The target is tRNA (pseudouridine(54)-N(1))-methyltransferase from a Candidatus Helarchaeota archaeon.

Target sequence: MPSIINFHFLVKSTKGVTTNKFLIKDLTGTSGRLDIIFRCIQATFSFGYKNIIFHTVLCGPPNPPKSLDFIGNQLKDLPLDEIRMAQLFQGILKGSQFEGISITDKSFLQLASELTQKGPIVLLQEDSLPYSDYLNELNKVKENIESLTFILSDHIDLEPSEKDLLRNKLGATLISLGSESYLASHCIIFLLMKLKGYVF

Starting nanobody binder, numbered sequentially: QVQLQESGGGLVQPGGSLRLSCAASGSTSGILFIGWYRQVPGKERELVATISREGYTRFADSARGRFTISRGNAKNTVYLQMNNLKPEDTAVYYCWSLSTGPTVTETWGQGTQVTVSS

The two are predicted to dock like this:
């Protein structure tokens, strides 16, 4: 029988605040750019796929890190608009529970390392392997994997030491999505569209 | 702290086989990956094969199809079965592990020589 591949998006939020005390009316100025993360969540779940888990690691003050997991097949009625998502984050950060969402203190590299236990990781980088060539390589090994993880940063790039560990020790494949500007949410939309008939 | 001990290296003729073993001891509950790198003098260490705690394997292209990696019954021993060996497989083979904890850390074994020569 064919294996079920679980898809993961992992977005590091380098300055995303770990407190509910940000202003919904001024996310760009007060949240450490959680607006970027909200757009990534909207992109992830707008296609209706259930075998996706979205992860973000909030690395900003006052209590980093906080890892949030949005488990697609457990989510019910997830709000996708910015205001209700911001209110949801405020609730989670002060201890409220939401079905299908978990919060832990895992760091970005700890989570990335754990996600590779059942499959490969992919890091987006300019001037690297085109995504179409990556699909060919994926076909060579797909019977041996249970998961596939795409790692993205927000507007602040990953640290060189983080990239080195991902690439050289965790086996991250670096792929390019082409010539366009690389907002994280647009990368997610692109990947979901290109993988649609492949594994969804 | 994790300690890694390799064994099983040696001299073998082309086309032959060797089985390398790596025993992990110490703080092994945090190991996420264990496996093998090799180094030819004057070059950087390169991946041969790794296996995750959950059984996900990775192989270098040069090893795929000829080598297999497996875990022992106790899960703290890893075996590299090397078949159809070629002279270009001659290298020092290092056991390697990646562990989780407060930080993600690497551990290397002392290395074992594999020589493929007629």

Every structure and binding outcome here is a computed prediction rather than a measurement.

Problem: Does p.Phe33Ser + p.Ser52Gln sacrifice predicted binding strength relative to the parent, meaning the best design so far?

Solution: Yes, predicted strength is sacrificed, and the starting design remains the parent. Its CDR1 Phe33 rests against target Thr116 and Leu170, while CDR2 Ser52 hydrogen-bonds to the target's Gln117 backbone. The variant cannot be placed reliably. Serine may leave a gap at 33, or glutamine may crowd 52.

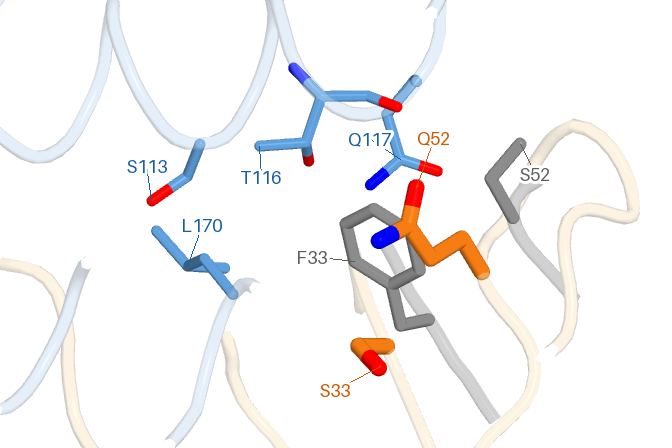
Binder p.Phe33Ser + p.Ser52Gln near target Ser113, Thr116, Gln117 and Leu170, with old side chains gray, new ones orange and target residues blue. Here and below, any dashes link polar atoms that lie close in one sampled model; the text follows the consensus of the predictions, so the two can differ.

Problem: For predicted binding, is p.Phe33His + p.Ser52Ala + p.Thr103Asp an upgrade or a downgrade?

Solution: A large predicted upgrade, and this variant becomes the parent. His33 keeps phenylalanine's packing and adds hydrogen bonds to target Thr116, Gln117 and the Ser113 backbone. Ala52 gives up serine's hydrogen bond but still touches target Gln117, and CDR3 position 103 has no lasting contact before or after. Binder Glu54 and Arg58 also gain hydrogen bonds. A ring with polar nitrogens plausibly suits this partly polar patch, though no substitution is tested alone.

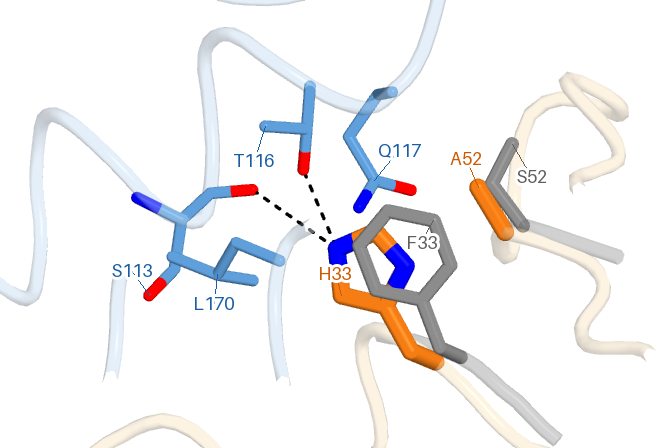
Binder p.Phe33His + p.Ser52Ala beside target Ser113, Thr116, Gln117 and Leu170.

Problem: Rate p.Ala52Gly + p.Arg53His as positive, negative or null for predicted affinity.

Solution: Strongly negative, most likely, so the parent stays. In its CDR2, Ala52 touches target Gln117, and Arg53 forms a backbone hydrogen bond with the same residue. No dependable binding arrangement emerges for the variant. Glycine removes the contacting methyl group and may loosen the loop.

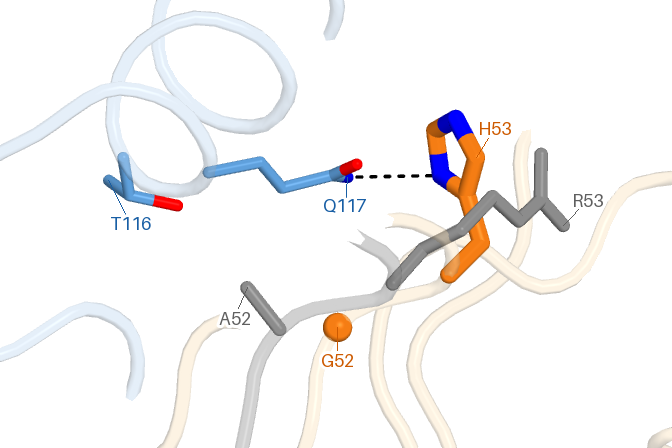
Binder p.Ala52Gly + p.Arg53His near target Thr116 and Gln117.

Problem: Is p.Gly55Pro + p.Trp96Tyr + p.Gly101Tyr predicted to be a better binder than the parent?

Solution: No, it is predicted to be far poorer and is dropped. In the parent, Trp96 lies against target Lys169, while Gly55 and Gly101 only graze target Gln117 and Gln110, respectively. The variant's placement is uncertain. Tyrosine offers the lysine a smaller ring, and replacing glycines may strain both loops.

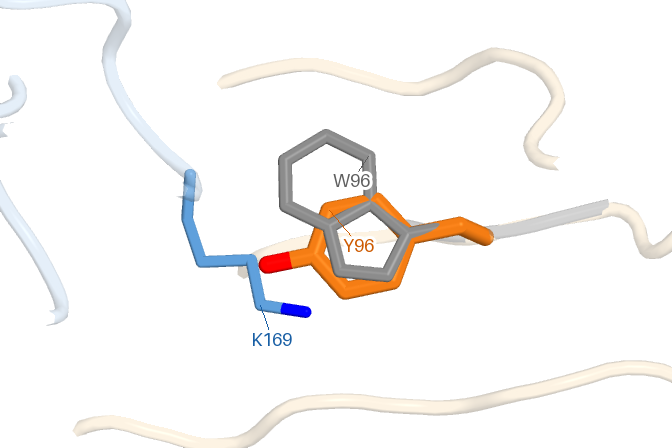
Binder p.Trp96Tyr, overlaid on the parent's pose, beside target Lys169.

Problem: Does p.Tyr56Asn + p.Trp96Phe + p.Val104Leu make the modelled binder stickier?

Solution: No, it is modelled as much less sticky, so the parent is kept. Binder Tyr56 covers target Lys118, Gly119 and Pro120, Trp96 meets target Lys169, and Val104 sits against target Leu109 and Gln110. The variant finds no convincing fit. Asparagine probably cannot replace a broad ring lying across a loop, but all three substitutions alter packing.

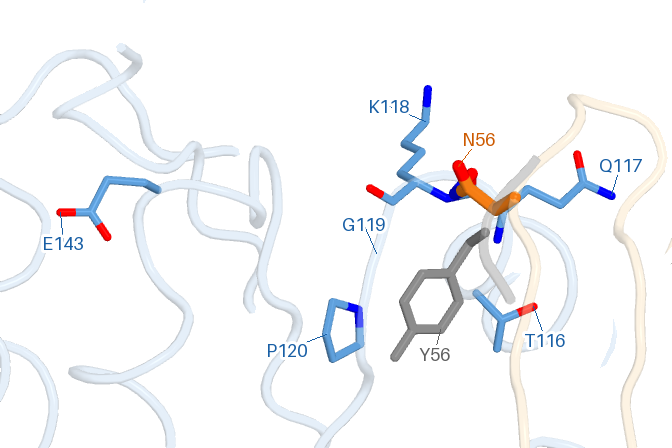
Binder p.Tyr56Asn near target Gln117, Lys118, Gly119 and Pro120.

Problem: Would p.Glu54Ile + p.Arg58Lys be expected to bind less well than the parent?

Solution: Yes, it is expected to bind far less well and is set aside. In CDR2, Glu54 contacts target Gln117 and Lys118, while Arg58 hydrogen-bonds to the target's Lys169 backbone and lies over Leu170 and Gly171. The variant's contacts are unresolved. Isoleucine removes a negative charge beside a lysine, and Lys58 lacks arginine's flat, hydrogen-bonding tip; either could matter.

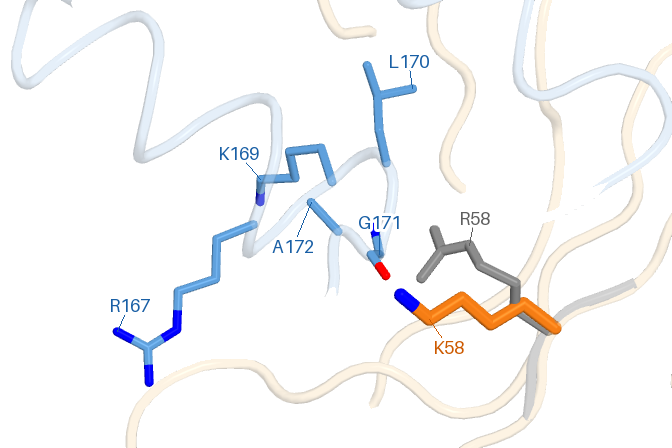
Binder p.Arg58Lys, overlaid on the parent's pose, near target Lys169, Leu170 and Gly171.

Problem: Does p.His33Leu + p.Ala52Ser sacrifice predicted binding strength?

Solution: Yes, predicted strength falls, and the parent stands. Leu33 loses histidine's hydrogen bonds and merely brushes target Thr116, Gln117, Lys169 and Leu170. Ser52 regains its hydrogen bond to the target's Gln117 backbone, but binder Glu54 loses its bond to that residue. The result suggests that hydrophobicity alone is insufficient at 33, although the return to serine may contribute.

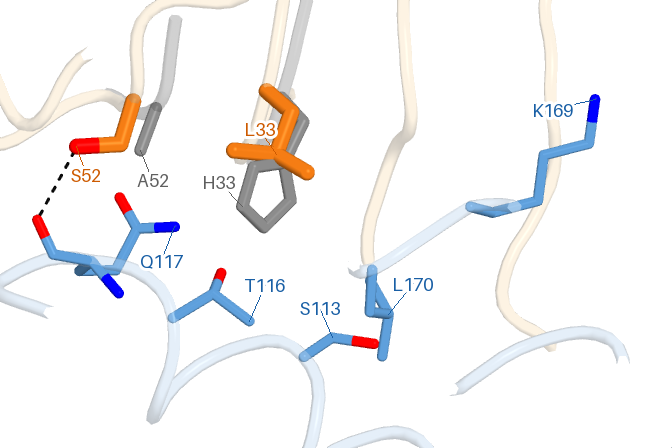
Binder p.His33Leu + p.Ala52Ser near target Ser113, Thr116, Gln117, Lys169 and Leu170.

Problem: Is p.Thr100Pro + p.Pro102Gly a predicted upgrade or downgrade?

Solution: A predicted upgrade, and it becomes the parent. In CDR3, Pro100 trades threonine's hydrogen bond to target Gln110 for packing, while position 102 makes no steady contact either way. Binder Asp103 now hydrogen-bonds to target Ser107 and touches Leu109, and framework Trp108 reaches target Lys169. Binder Leu32 and Leu98 lose packing on target Gln117 and Leu170, respectively. Moving the rigid proline and adding a flexible glycine may let the loop seat better.

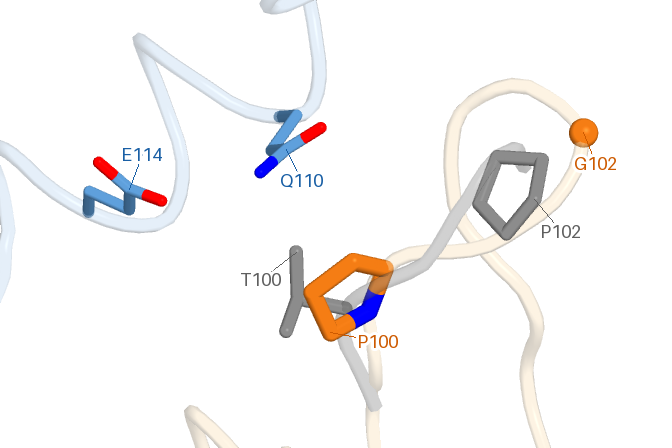
Binder p.Thr100Pro + p.Pro102Gly near target Gln110 and Glu114.

Problem: Rate p.Leu32Phe + p.Arg53Gly + p.Glu106Asp as positive, negative or null for predicted affinity.

Solution: Sharply negative, most likely, leaving the parent in place. Its CDR1 Leu32 nestles against target Ser113 and Glu114, Arg53 bonds through its backbone to target Gln117, and CDR3 Glu106 forms a salt bridge with target Lys169. The variant has no trustworthy placement. Phenylalanine may be too bulky, glycine too flexible, or aspartate too short.

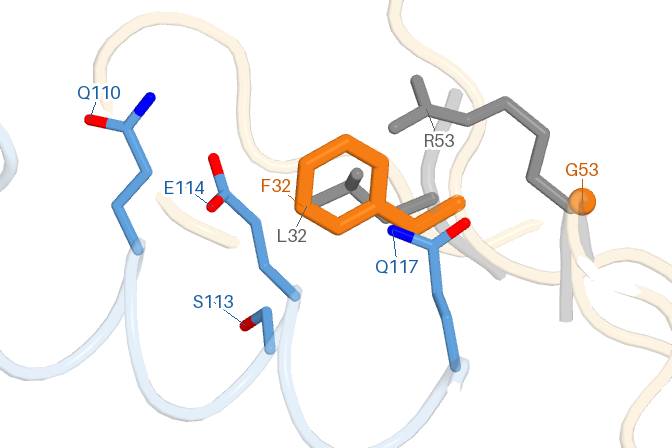
Binder p.Leu32Phe + p.Arg53Gly near target Gln110, Ser113, Glu114 and Gln117.

Problem: Is p.Leu32Phe + p.Ala52Tyr + p.Arg53Tyr a better predicted binder than the parent?

Solution: No, it is a much poorer predicted binder and is discarded. All three original residues contact target Gln117, but the variant docks differently. Phe32 has no lasting contact, Tyr52 meets target Pro65, Asp105 and Ser107, and Tyr53 lies on target Leu109 and Leu165. The added rings probably do not fit the original arrangement.

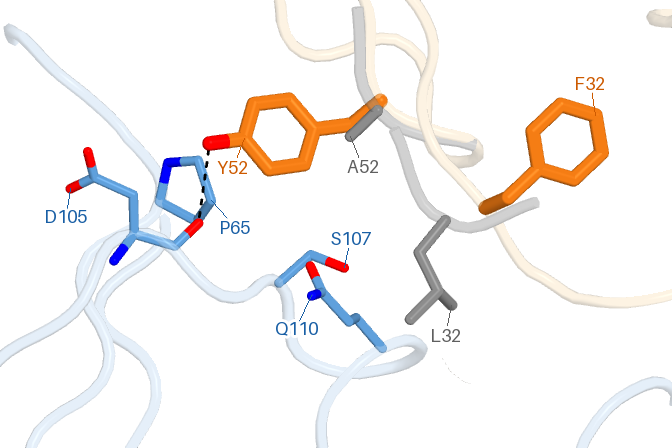
Binder p.Ala52Tyr + p.Leu32Phe, with the parent overlaid on the variant's pose, near target Pro65, Asp105, Ser107 and Gln110.

Problem: Is p.Arg53Pro + p.Asp103Ile predicted to make the binder stickier?

Solution: No, far less sticky by prediction, so the parent continues. Binder Arg53 supplies a backbone hydrogen bond to target Gln117, and Asp103 supplies a hydrogen bond to target Ser107. The variant's position is unsettled. Proline could distort the CDR2 backbone, and isoleucine's side chain cannot hydrogen-bond.

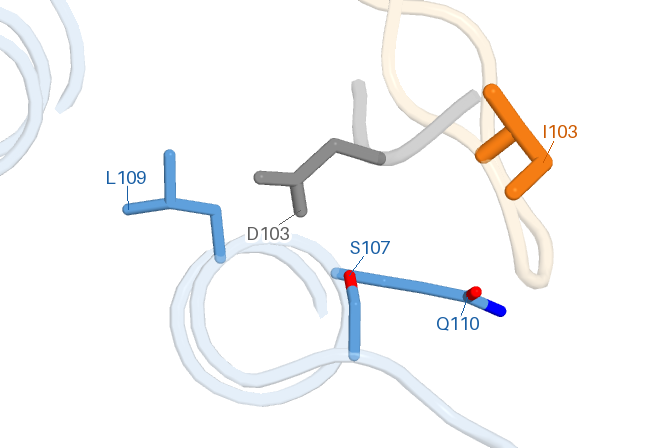
Binder p.Asp103Ile, overlaid on the parent's pose, near target Ser107, Leu109 and Gln110.

Problem: Would p.Asp103Ser + p.Val104Ala be expected to bind less well than the parent?

Solution: Yes, much less well in the model, and it is not kept. Ser103 loses aspartate's contacts with target Ser107 and Leu109, and Ala104 touches target Leu165 instead of Leu109 and Gln110. Framework Tyr37 and Trp108 stop packing against target Lys169, while binder Leu32 and Leu98 recover their earlier packing. The shorter side chains seem to let CDR3 slip.

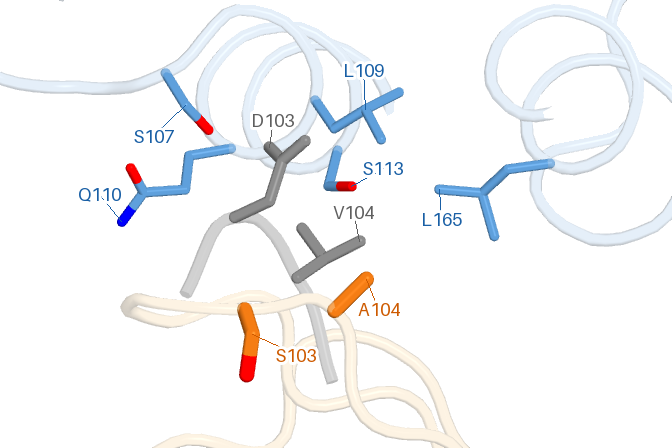
Binder p.Asp103Ser + p.Val104Ala near target Ser107, Leu109, Gln110, Ser113 and Leu165.

Problem: Does p.Arg58Phe + p.Pro100Phe sacrifice predicted binding strength?

Solution: Yes, a great deal of predicted strength is lost, so the parent remains. Its Arg58 hydrogen-bonds to the target's Lys169 backbone, and Pro100 rests on target Gln110. No reliable complex emerges for the variant. Phenylalanine can neither donate arginine's hydrogen bond nor constrain a loop as proline does, and either loss could be responsible.

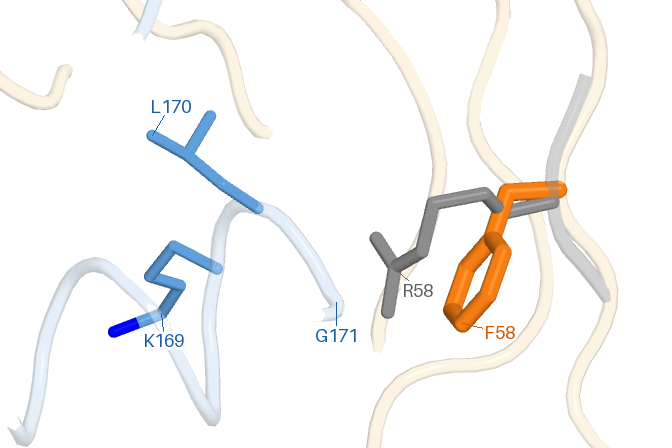
Binder p.Arg58Phe, overlaid on the parent's pose, near target Lys169, Leu170 and Gly171.

Problem: For predicted binding, is p.His33Gln + p.Arg53Tyr + p.Pro100Gln an upgrade or a downgrade?

Solution: A large predicted downgrade, and the parent is retained. Binder His33 both packs and hydrogen-bonds around target Thr116, Arg53 bonds to target Gln117, and Pro100 touches target Gln110. The variant cannot be positioned with confidence. Glutamine keeps polarity at 33 but lacks a ring, a possible cost that is inseparable from the other substitutions.

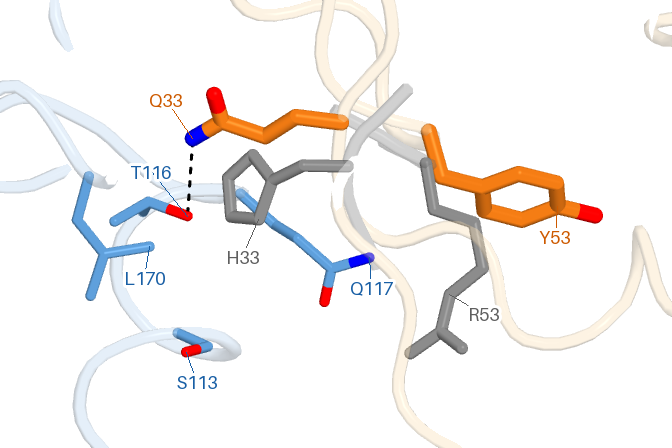
Binder p.His33Gln + p.Arg53Tyr near target Ser113, Thr116, Gln117 and Leu170.

Problem: Rate p.Ala52Phe + p.Arg58Asn + p.Glu106Asp as positive, negative or null for predicted affinity.

Solution: Heavily negative, most likely, so nothing carries forward. The parent's Ala52 touches target Gln117, while Arg58 and Glu106 both engage target Lys169. How the variant would sit is unclear. Phenylalanine may crowd 52, and the shorter asparagine and aspartate may not reach their partner.

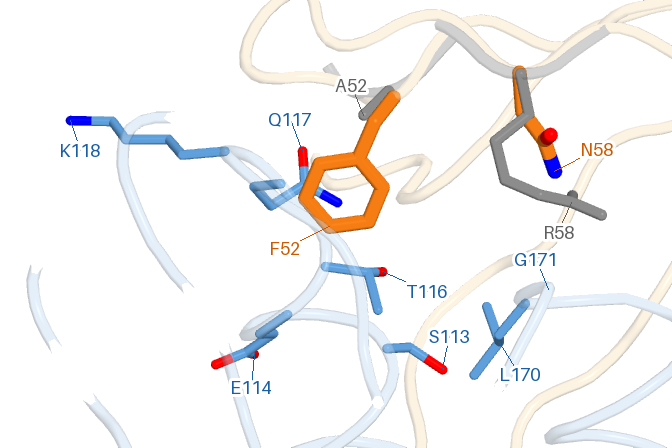
Binder p.Arg58Asn + p.Ala52Phe, overlaid on the parent's pose, near target Thr116, Gln117, Leu170 and Gly171.

Problem: Is p.Ala52Gln + p.Arg58Phe + p.Val104Tyr predicted to be a better binder than the parent?

Solution: No, it is predicted to be far poorer, and the parent holds. Binder Ala52 and Val104 are compact residues against target Gln117 and Leu109, respectively, and Arg58 bonds to the target's Lys169 backbone. The variant yields no credible arrangement. Added bulk at 52 and 104, or the missing donor at 58, could explain this.

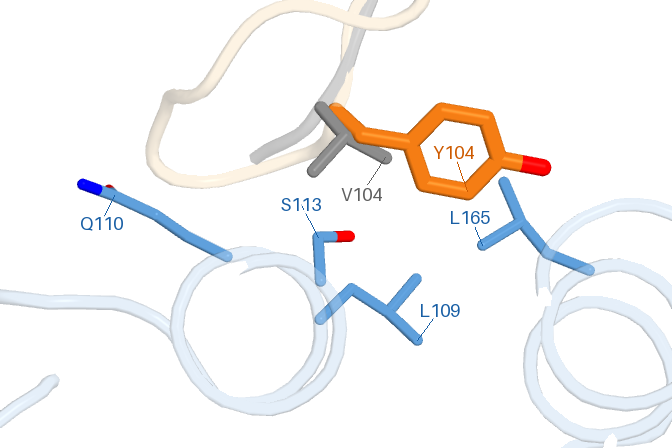
Binder p.Val104Tyr, overlaid on the parent's pose, near target Leu109, Gln110, Ser113 and Leu165.

Problem: Does p.Arg58Glu + p.Leu98Arg + p.Asp103Asn make the modelled binder stickier?

Solution: No, it is modelled as much less sticky and is left behind. In the parent, Arg58 and Asp103 hydrogen-bond to target Lys169 and Ser107, respectively, while CDR3 Leu98 skims target Ser113, Leu165 and Leu170. The variant's contacts cannot be assigned. Glutamate cannot donate to a backbone carbonyl, Arg98 brings charge toward leucines, and asparagine removes the charge at 103; any may contribute.

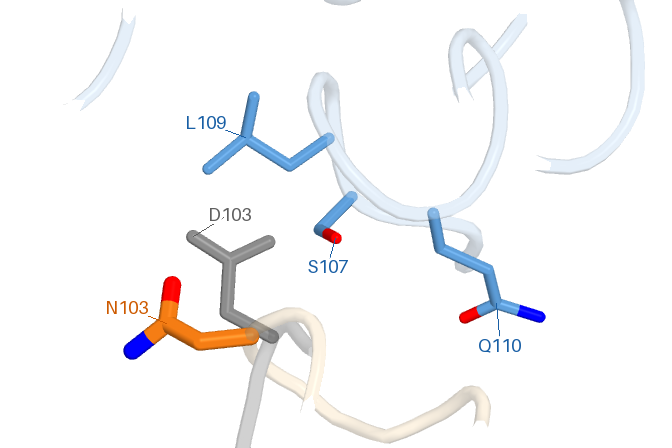
Binder p.Asp103Asn, overlaid on the parent's pose, near target Ser107, Leu109 and Gln110.

Problem: Would p.Arg53Tyr + p.Asp103Phe be expected to bind less well than the parent?

Solution: Yes, it is expected to bind far less well, so the parent stays. Binder Arg53 and Asp103 hydrogen-bond to target Gln117 and Ser107, respectively, and the variant has no secure placement. Phenylalanine's side chain cannot bond to the serine. Arg53 bonds through its backbone, so the contacts do not explain any preference for its side chain.

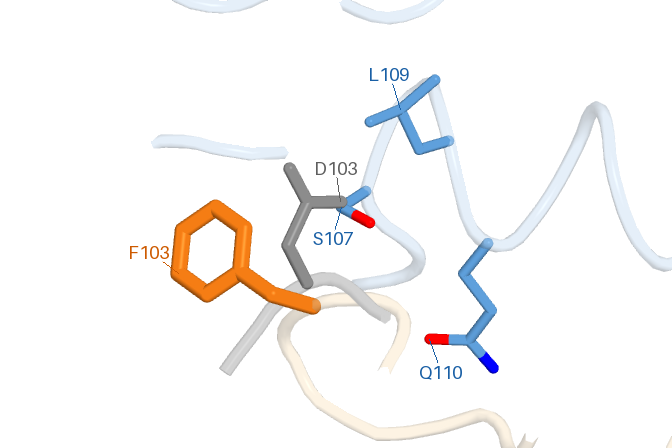
Binder p.Asp103Phe, overlaid on the parent's pose, near target Ser107, Leu109 and Gln110.

The best design overall carries p.Phe33His + p.Ser52Ala + p.Thr100Pro + p.Pro102Gly + p.Thr103Asp. It is predicted to bind far better than the start, with moderate confidence in the modelled interface.

Final binder sequence: QVQLQESGGGLVQPGGSLRLSCAASGSTSGILHIGWYRQVPGKERELVATIAREGYTRFADSARGRFTISRGNAKNTVYLQMNNLKPEDTAVYYCWSLSPGGDVTETWGQGTQVTVSS

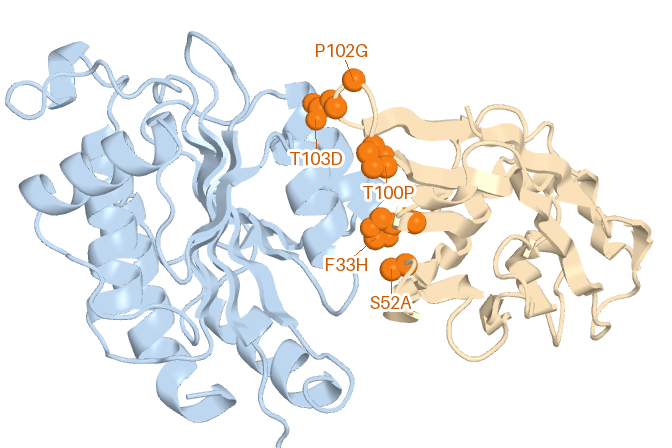
The whole final complex, with the target pale blue, the binder pale orange and side chains that differ from the start as orange spheres.

Around target Ser113 to Pro120, the predictions favor a polar ring at binder 33, a small residue such as alanine at 52, and retention of Leu32, Arg53, Glu54 and Tyr56. Many of these converge on target Gln117, and binder Glu54 also forms a salt bridge with target Lys118. At target Lys169, they favor packing from binder Tyr37, Trp96 and Trp108, a long acid at 106, and arginine at 58 to reach the backbone. Near target Ser107 to Gln110, they favor a CDR3 with Pro100, Gly102, a hydrogen-bonding Asp103 and a compact, hydrophobic Val104.

The predictions disfavor variants that put bulk at binder 52, remove the ring at 33, replace either arginine at 53 and 58, or give up Asp103. Because substitutions always come in combination, each single-position preference remains an inference.